# Side-chain choices in a minibinder against a DUF6455 protein

## The starting interface

The starting design was a helical minibinder of 93 residues, modelled against a largely helical face of a DUF6455 domain-containing protein from Paracoccaceae. All structures and binding effects described here were predicted by computation, and none was measured.

Target sequence: MGLFSRISQSADLVHGMAARLGADVTNPILRNPDQGALDFRAMILRCSACTDQVGCANLQARCTHLENAPAYCLNKAEFDPPTT

Starting binder sequence: SNAFDKISEDDLEEIIELIKNKSEDEVADRVLELFNDDREVIGAFFFMLFVKTGADLDLGLALGFAAKHAKSRESLKRTIKIAARVIRNHLNN

Predicted structure:
Amino acid sequence: MGLFSRISQSADLVHGMAARLGADVTNPILRNPDQGALDFRAMILRCSACTDQVGCANLQARCTHLENAPAYCLNKAEFDPPTT
Amino acid sequence: SNAFDKISEDDLEEIIELIKNKSEDEVADRVLELFNDDREVIGAFFFMLFVKTGADLDLGLALGFAAKHAKSRESLKRTIKIAARVIRNHLNN
């Protein structure tokens, strides 16, 4: 499995999850590109370490809208908005 | 069969020359014209540009993602200007 393929697949899953959650994962990059790029890399790496990317893709295929990221998502803290 | 297939070596070379010689605003206007505001193609284009120039790939990946998902033309143009600035600073090193 090529590293580029894994990174691209992880970026697709992050995008698809963000879209379903209504999460804004791009504005932090625009506000502070240097720190935003590091945080985005961490998000991609966490997703690349996910034990259930197939389950994530299947969830996204059957759901166009989600209230919360699934419990197995290593980026759940990044996606779920704080209540305050 | 994807956004990378729509990007030619000539496109990369043209924009590199503009980055060297023109303002970020002029570079962004040309990129928007060249790819007809296509966010997915523009995102892929800048990732390829970062690879070709040897600029910071973390920034290339993040800025490509930000372009692909830009919510407005203004945000897309801002993203392009940031990416052009990063590449210009790299080329000056």
């Amino acid at each position: 499995m090529g590293l580029f393929s894994r990174i691209s697949q992880s970026a697709d899953l992050v995008h698809g999850m963000a879209a379903r959650l209504g999460a804004d994962v791009t504005n932090p990059i625009l506000r502070n590109p240097d720190q935003g790029a590091l945080d985005f890399r961490a998000m991609i790496l966490r997703c690349s370490a996910c034990t259930d990317q197939v389950g994530c893709a299947n969830l996204q295929a059957r759901c166009t809208h989600l209230e919360n990221a699934p419990a197995y998502c290593l980026n759940k803290a990044e996606f779920d908005p704080p209540t305050t | 069969s994807n956004a990378f297939d729509k990007i030619s070596e000539d496109d990369l070379e043209e924009i590199i020359e503009l980055i060297k010689n023109k303002s970020e605003d002029e570079v962004a206007d040309r990129v928007l014209e060249l790819f007809n505001d296509d966010r997915e193609v523009i995102g892929a284009f800048f990732f390829m540009l970062f690879v070709k120039t040897g600029a910071d790939l973390d920034l290339g990946l993040a800025l490509g993602f930000a372009a692909k998902h830009a919510k407005s033309r203004e945000s897309l143009k801002r993203t392009i200007k940031i990416a052009a600035r990063v590449i210009r600073n790299h080329l000056n090193n």

Helix 4 of the binder supplied most of the interface. At one end, D58 formed a salt bridge with target R41, and L59 lay against target P33 and A37. In the middle, L61 touched target F40, A62 sat among target I29, A37 and F40, and F65 spanned target H15, V25, T26 and F40. Farther along, A66 and H69 both met target T26, and H69 hydrogen-bonded to target H15.

Helix 5 flanked this strip, with R78 and T79 against target L30 and I82 against target P33; R78 also hydrogen-bonded to the backbone of target L30. From helix 3, F47 reached target F4.

Each mutant was compared with the parent, meaning the best design up to that point.

## The central hydrophobic patch and its borders

The predicted outcome of A62W was a large loss of binding. Alanine had fitted its methyl group among target I29, A37 and F40, whereas the tryptophan mutant could not be placed reliably on the target. The bulky indole probably had no room where helix 4 approached so closely. The starting design remained the parent.

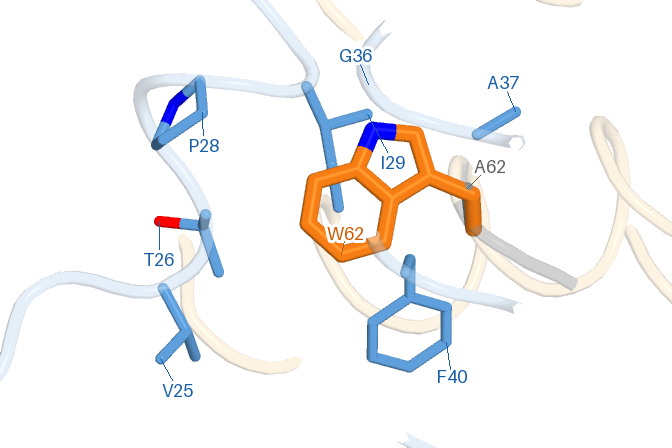
A62W laid onto the parent's pose, with the old side chain in gray, the new one in orange, and target residues including I29, A37 and F40 in blue. Throughout, dashed lines are the polar contacts of just the one model drawn; some don't hold up in repeat predictions, and the text doesn't count them.

Applied to the parent, L61F strongly favored binding in the model. Leucine at this helix 4 position had touched only target F40; phenylalanine kept that contact and extended to target I7. The larger, flat ring plausibly covered more nonpolar surface and made a good partner for the target's own aromatic ring. L61F was carried forward in the new parent.

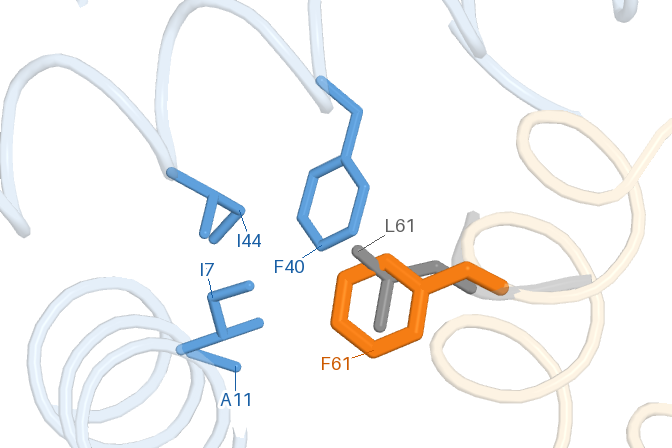
L61F with target I7, A11, F40 and I44.

For L63F, the computed verdict was inconsequential. Leucine, also on helix 4, had only grazed target I29 and L30, while phenylalanine rested against both and against target P33. Meanwhile, binder V86 took over the contact with target P33 from binder I82. The ring may have redistributed the packing without improving it overall, and it was not kept.

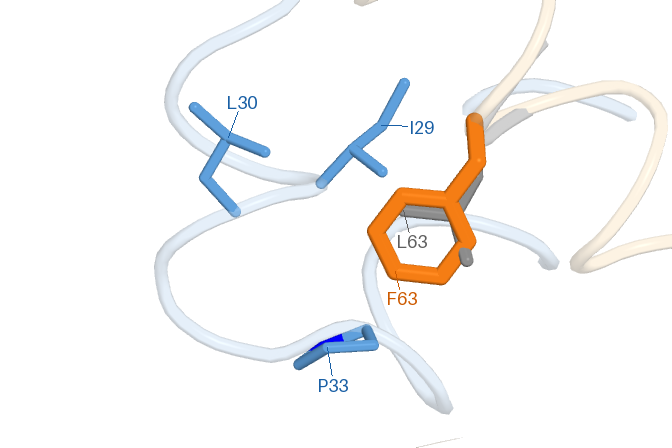
L63F with target I29, L30 and P33.

When A66K was made, predicted binding went down sharply. Alanine on helix 4 had lain directly against target T26, and with lysine no dependable bound arrangement emerged. A long, charged side chain probably could neither fit in that gap nor stay hydrated there. The parent kept A66.

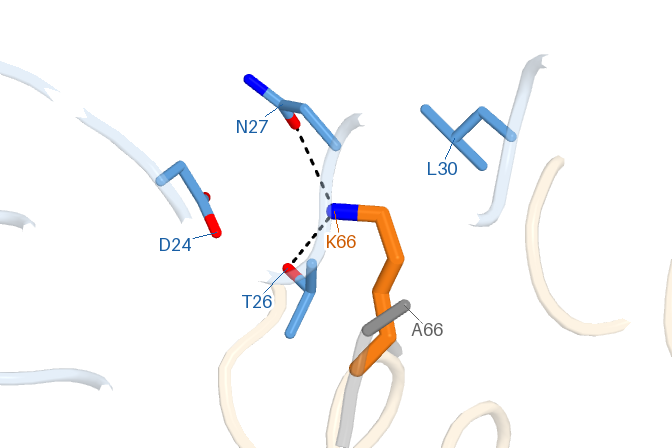
A66K with target D24, T26, N27 and L30.

The modelled result of I82V was a loss of binding. In the parent, this helix 5 isoleucine touched target L30 and P33, but valine, one carbon smaller, reached only P33. Binder F61 also lost target I7, although binder R78 gained a hydrogen bond to target N27. The thinner hydrophobic packing apparently outweighed that polar gain, and I82 stayed.

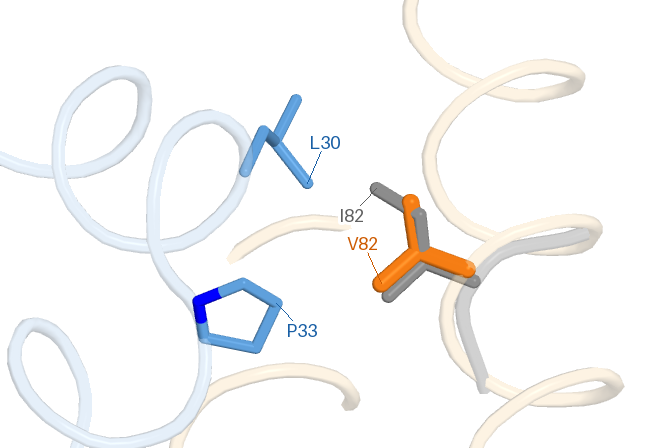
I82V with target L30 and P33.

Applied this time to the parent carrying F61, A62W again strongly disfavored predicted binding. Alanine had contacted target I29 and A37 in this background, and the mutant once more lacked a credible placement. The neighboring phenylalanine had evidently opened no space for an indole, so the mutation was discarded.

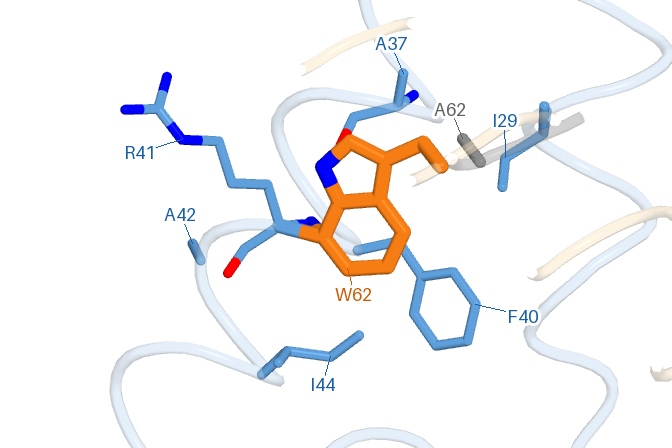
A62W with target I29, A37, F40, R41 and I44.

The A62I mutant was predicted to be severely detrimental. Alanine's fit against target I29 and A37 gave way to a complex too uncertain to interpret. Isoleucine is nonpolar and much smaller than tryptophan, so the two results together suggested a tight size limit, even in hydrophobic surroundings. The parent retained A62.

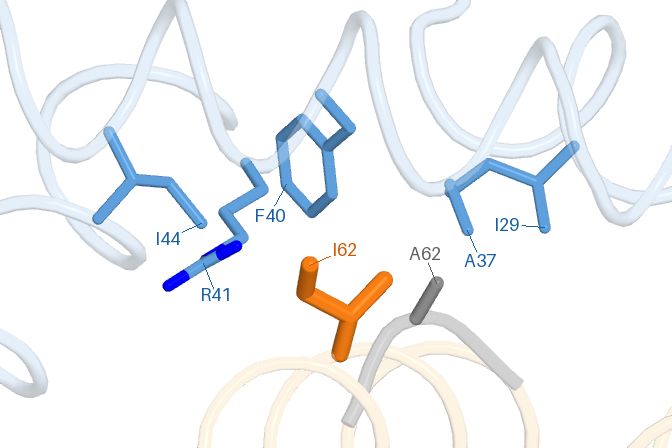
A62I with target I29, A37, F40, R41 and I44.

With F65I in the binder, expected binding fell steeply. The phenylalanine had stretched from helix 4 across target H15, V25, T26 and F40, whereas the mutant had no well-defined position on the target. Isoleucine branches at its beta carbon, so it may have crowded the space near the backbone while failing to reach across the interface. It was rejected.

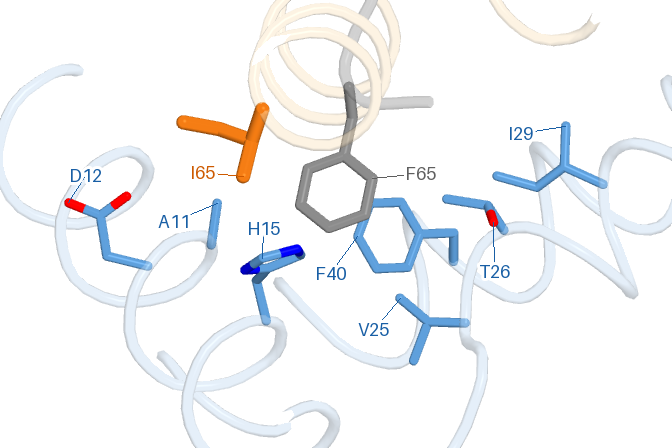
F65I with target residues including H15, V25, T26 and F40.

## The polar ends of helix 4

The outcome computed for L59K was a gain in binding. Lysine preserved leucine's contacts with target P33 and A37 and added a salt bridge to target D34; binder A62 also regained target F40. Lysine seemed to suit this mixed surface because its methylene groups could cover the nonpolar part while its amino group reached the acid. L59K joined L61F in the parent.

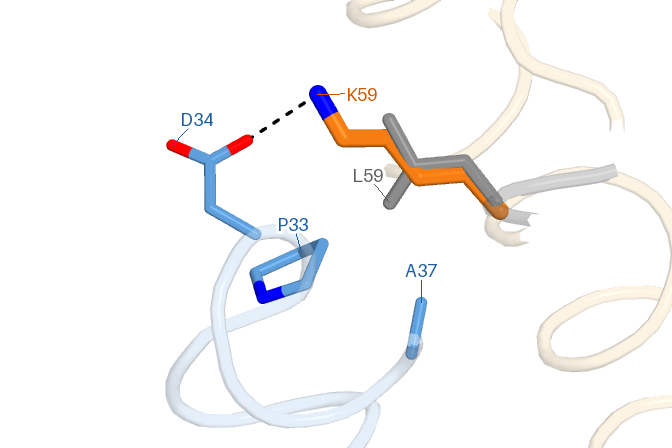
L59K with target P33, D34 and A37.

Introduced into this parent, D58Y was predicted to disfavor binding heavily. Aspartate had both touched target R41 and formed a salt bridge with it. Tyrosine still lay against the arginine but offered no negative charge. The lost ion pair was the likeliest cause, though the added bulk could have contributed. D58 was retained.

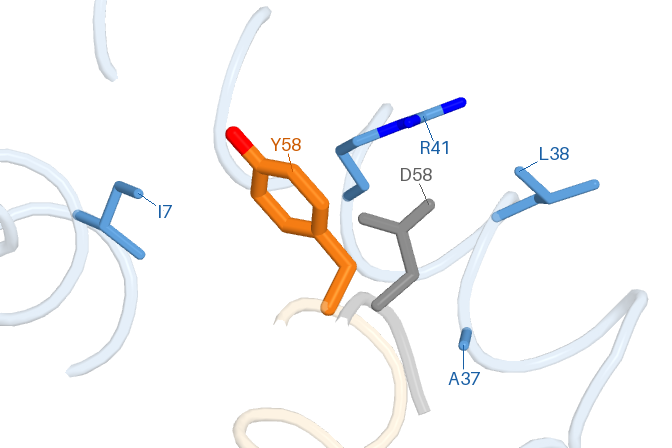
D58Y with target I7, A37, L38 and R41.

The model judged K59T highly detrimental. Threonine only skimmed target P33, D34 and A37, and the salt bridge disappeared. Other contacts lapsed too: binder D58 packing with target R41, binder A62 with target F40, and binder F65 with target V25. A new contact from binder F61 to target A11 and a salt bridge from binder K71 to target D24 did not compensate. Threonine probably lacked the reach shared by leucine and lysine, as well as lysine's charge. The parent kept K59.

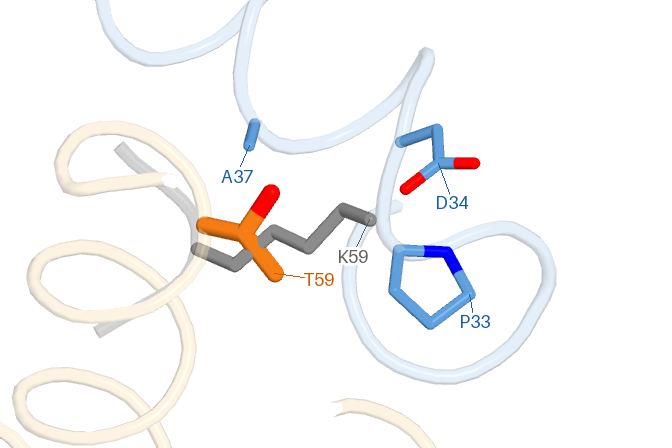
K59T with target P33, D34 and A37.

When H69R was made at the other end of the helix, modelled binding dropped markedly. Histidine had rested against target H15; arginine held that contact and added a salt bridge to target D12. These contacts did not explain the loss, a reminder that a new ion pair need not improve a design. The mutation was not carried forward.

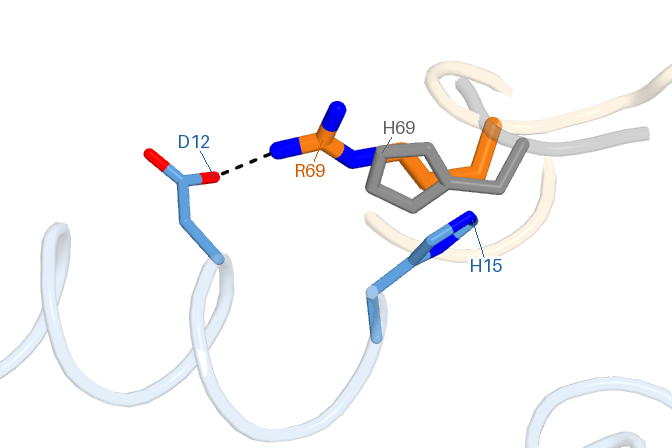
H69R with target D12 and H15.

## The surface near target H15 and the binder's periphery

The predicted outcome of F65M was no real change in binding. In this parent, phenylalanine touched target A11, H15, V25, T26 and F40. Methionine kept only A11 and F40 of these and added target D12. Binder F61 also gained target A11, and binder H69 met target D12 with a hydrogen bond. Unlike isoleucine, methionine is flexible and unbranched, which may have let the interface settle into an equivalent arrangement. With no advantage shown, F65 stayed.

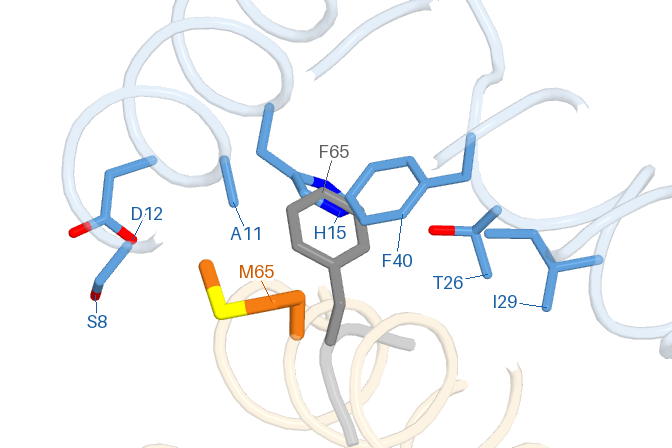
F65M with target residues including A11, D12, H15 and F40.

Applied to the parent, R85E was binding-neutral in the model. Neither arginine nor glutamate at this helix 5 position made a persistent contact with the target, which probably explained why even a charge reversal mattered so little. The parent was unchanged.

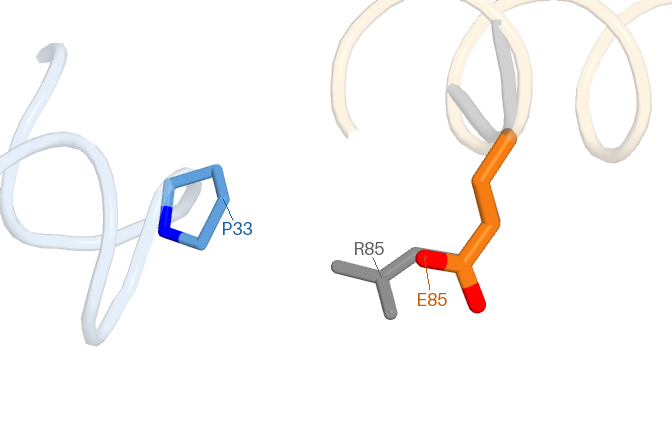
R85E with target P33.

The computed verdict on F65H was that it made little difference. Histidine held target A11 and F40 but gave up target H15, V25 and T26, and binder A66 also lost target T26. As with methionine, binder F61 gained target A11, and binder H69 touched and hydrogen-bonded to target D12. Phenylalanine, methionine and histidine all lack a beta branch, so shape appeared to matter more here than aromaticity or hydrophobicity. F65 was again retained.

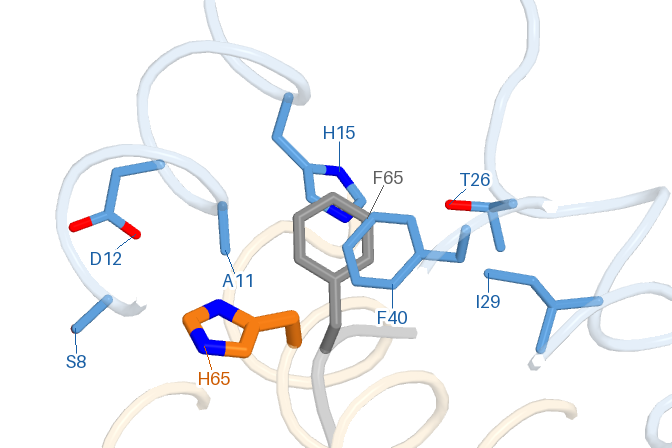
F65H with target residues including A11, D12, T26 and F40.

When R78K was made on helix 5, predicted binding stayed about where it was. Arginine had leaned on target L30, while lysine found no lasting partner. That peripheral contact therefore seemed to contribute little, and the mutation was not adopted.

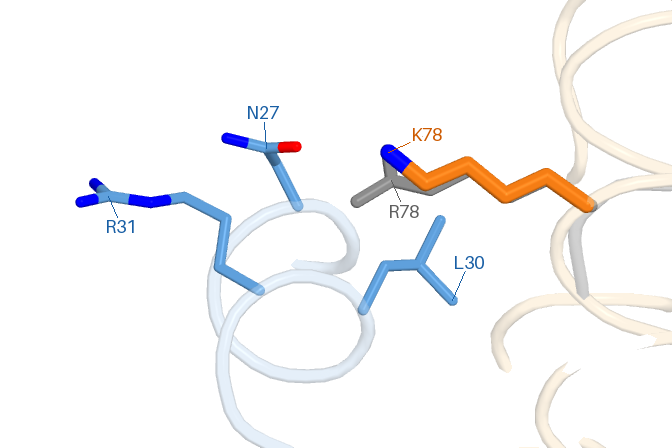
R78K with target N27, L30 and R31.

The expected consequence of A66E was a large loss of binding. Alanine had sat against target T26, and the glutamate mutant yielded no trustworthy complex. Because lysine had behaved the same way, the sign of the charge was unlikely to be the cause. Excess size or the cost of burying any charge could account for both results. A66 remained.

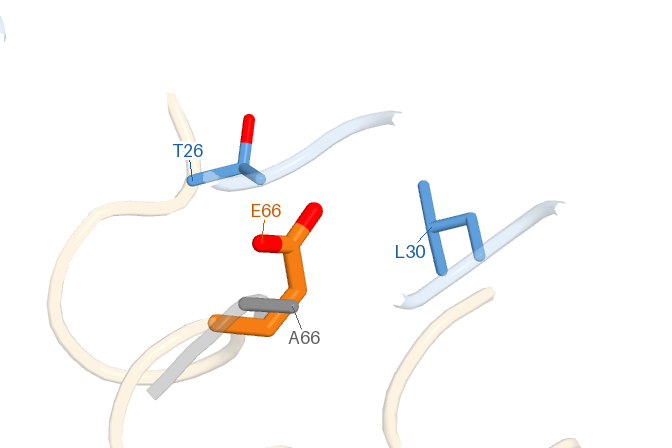
A66E with target T26 and L30.

Placed in the parent, H69Q disfavored predicted binding, though less severely than arginine had. Glutamine kept histidine's contact with target H15 and added a hydrogen bond to it, so the contacts again left the loss unexplained. Possibly the compact ring was cheaper to hold in place than either flexible replacement. The parent kept H69.

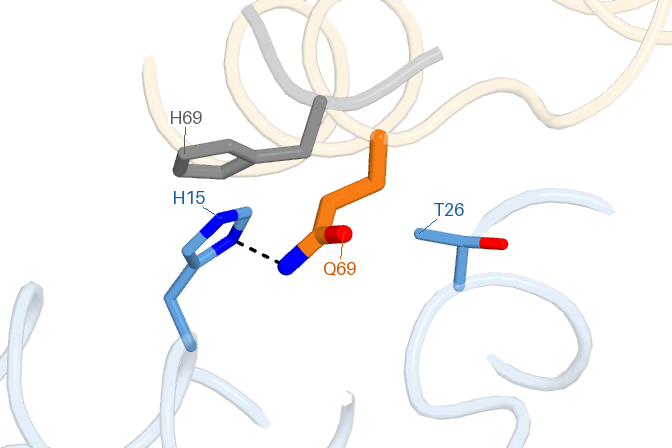
H69Q with target H15 and T26.

The A3P mutant was predicted to be inconsequential. This residue lay in a loop near the binder's amino terminus, where neither alanine nor proline engaged the target consistently. Proline's backbone restriction was presumably harmless there, but it brought no benefit and was not kept.

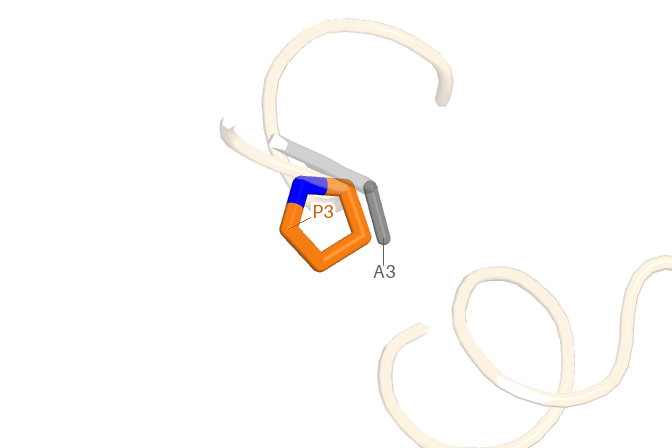
A3P, with no target residue near enough to be drawn.

## The complete interface

The best design of the series carried L59K and L61F, and its predicted binding ranked far above that of the start.

Final binder sequence: SNAFDKISEDDLEEIIELIKNKSEDEVADRVLELFNDDREVIGAFFFMLFVKTGADLDKGFALGFAAKHAKSRESLKRTIKIAARVIRNHLNN

Its interface was modelled with confidence. Binder F61 lay among target I7, F40 and I44, and binder L63 touched target I29. Salt bridges flanked the nonpolar center, joining binder D58, K59 and K68 to target R41, D34 and D12, respectively. From helix 5, R78, T79 and I82 gathered around target L30.

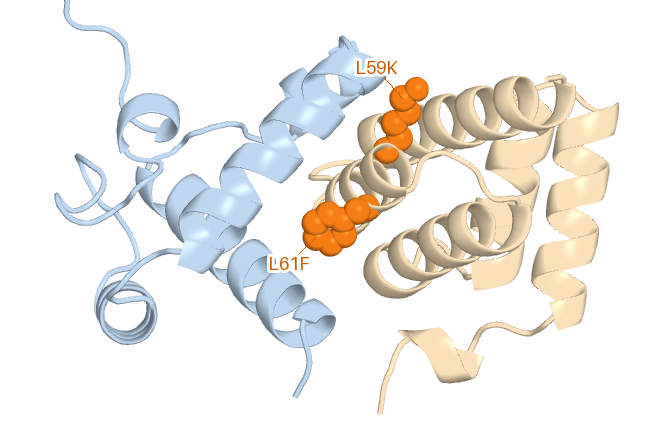
The final complex, with the target in pale blue, the binder in pale orange, and the side chains changed by L59K and L61F as orange spheres.

For this target, the predictions favor a helix that presents both large and small side chains to the surface around target F40. On the binder, position 61 does better with phenylalanine than leucine, and position 65 accepts phenylalanine, methionine or histidine but not beta-branched isoleucine. Positions 62 and 66 favor alanine, with bulky replacements at 62 and long, charged ones at 66 to be avoided.

Around that center, the predictions favor aspartate at 58 opposite target R41, lysine at 59 opposite target D34, histidine over arginine or glutamine at 69, and isoleucine over valine at 82. They argue against giving up the charge pairs at 58 and 59, and show little to gain from the substitutions tried at binder positions 3, 63, 78 and 85.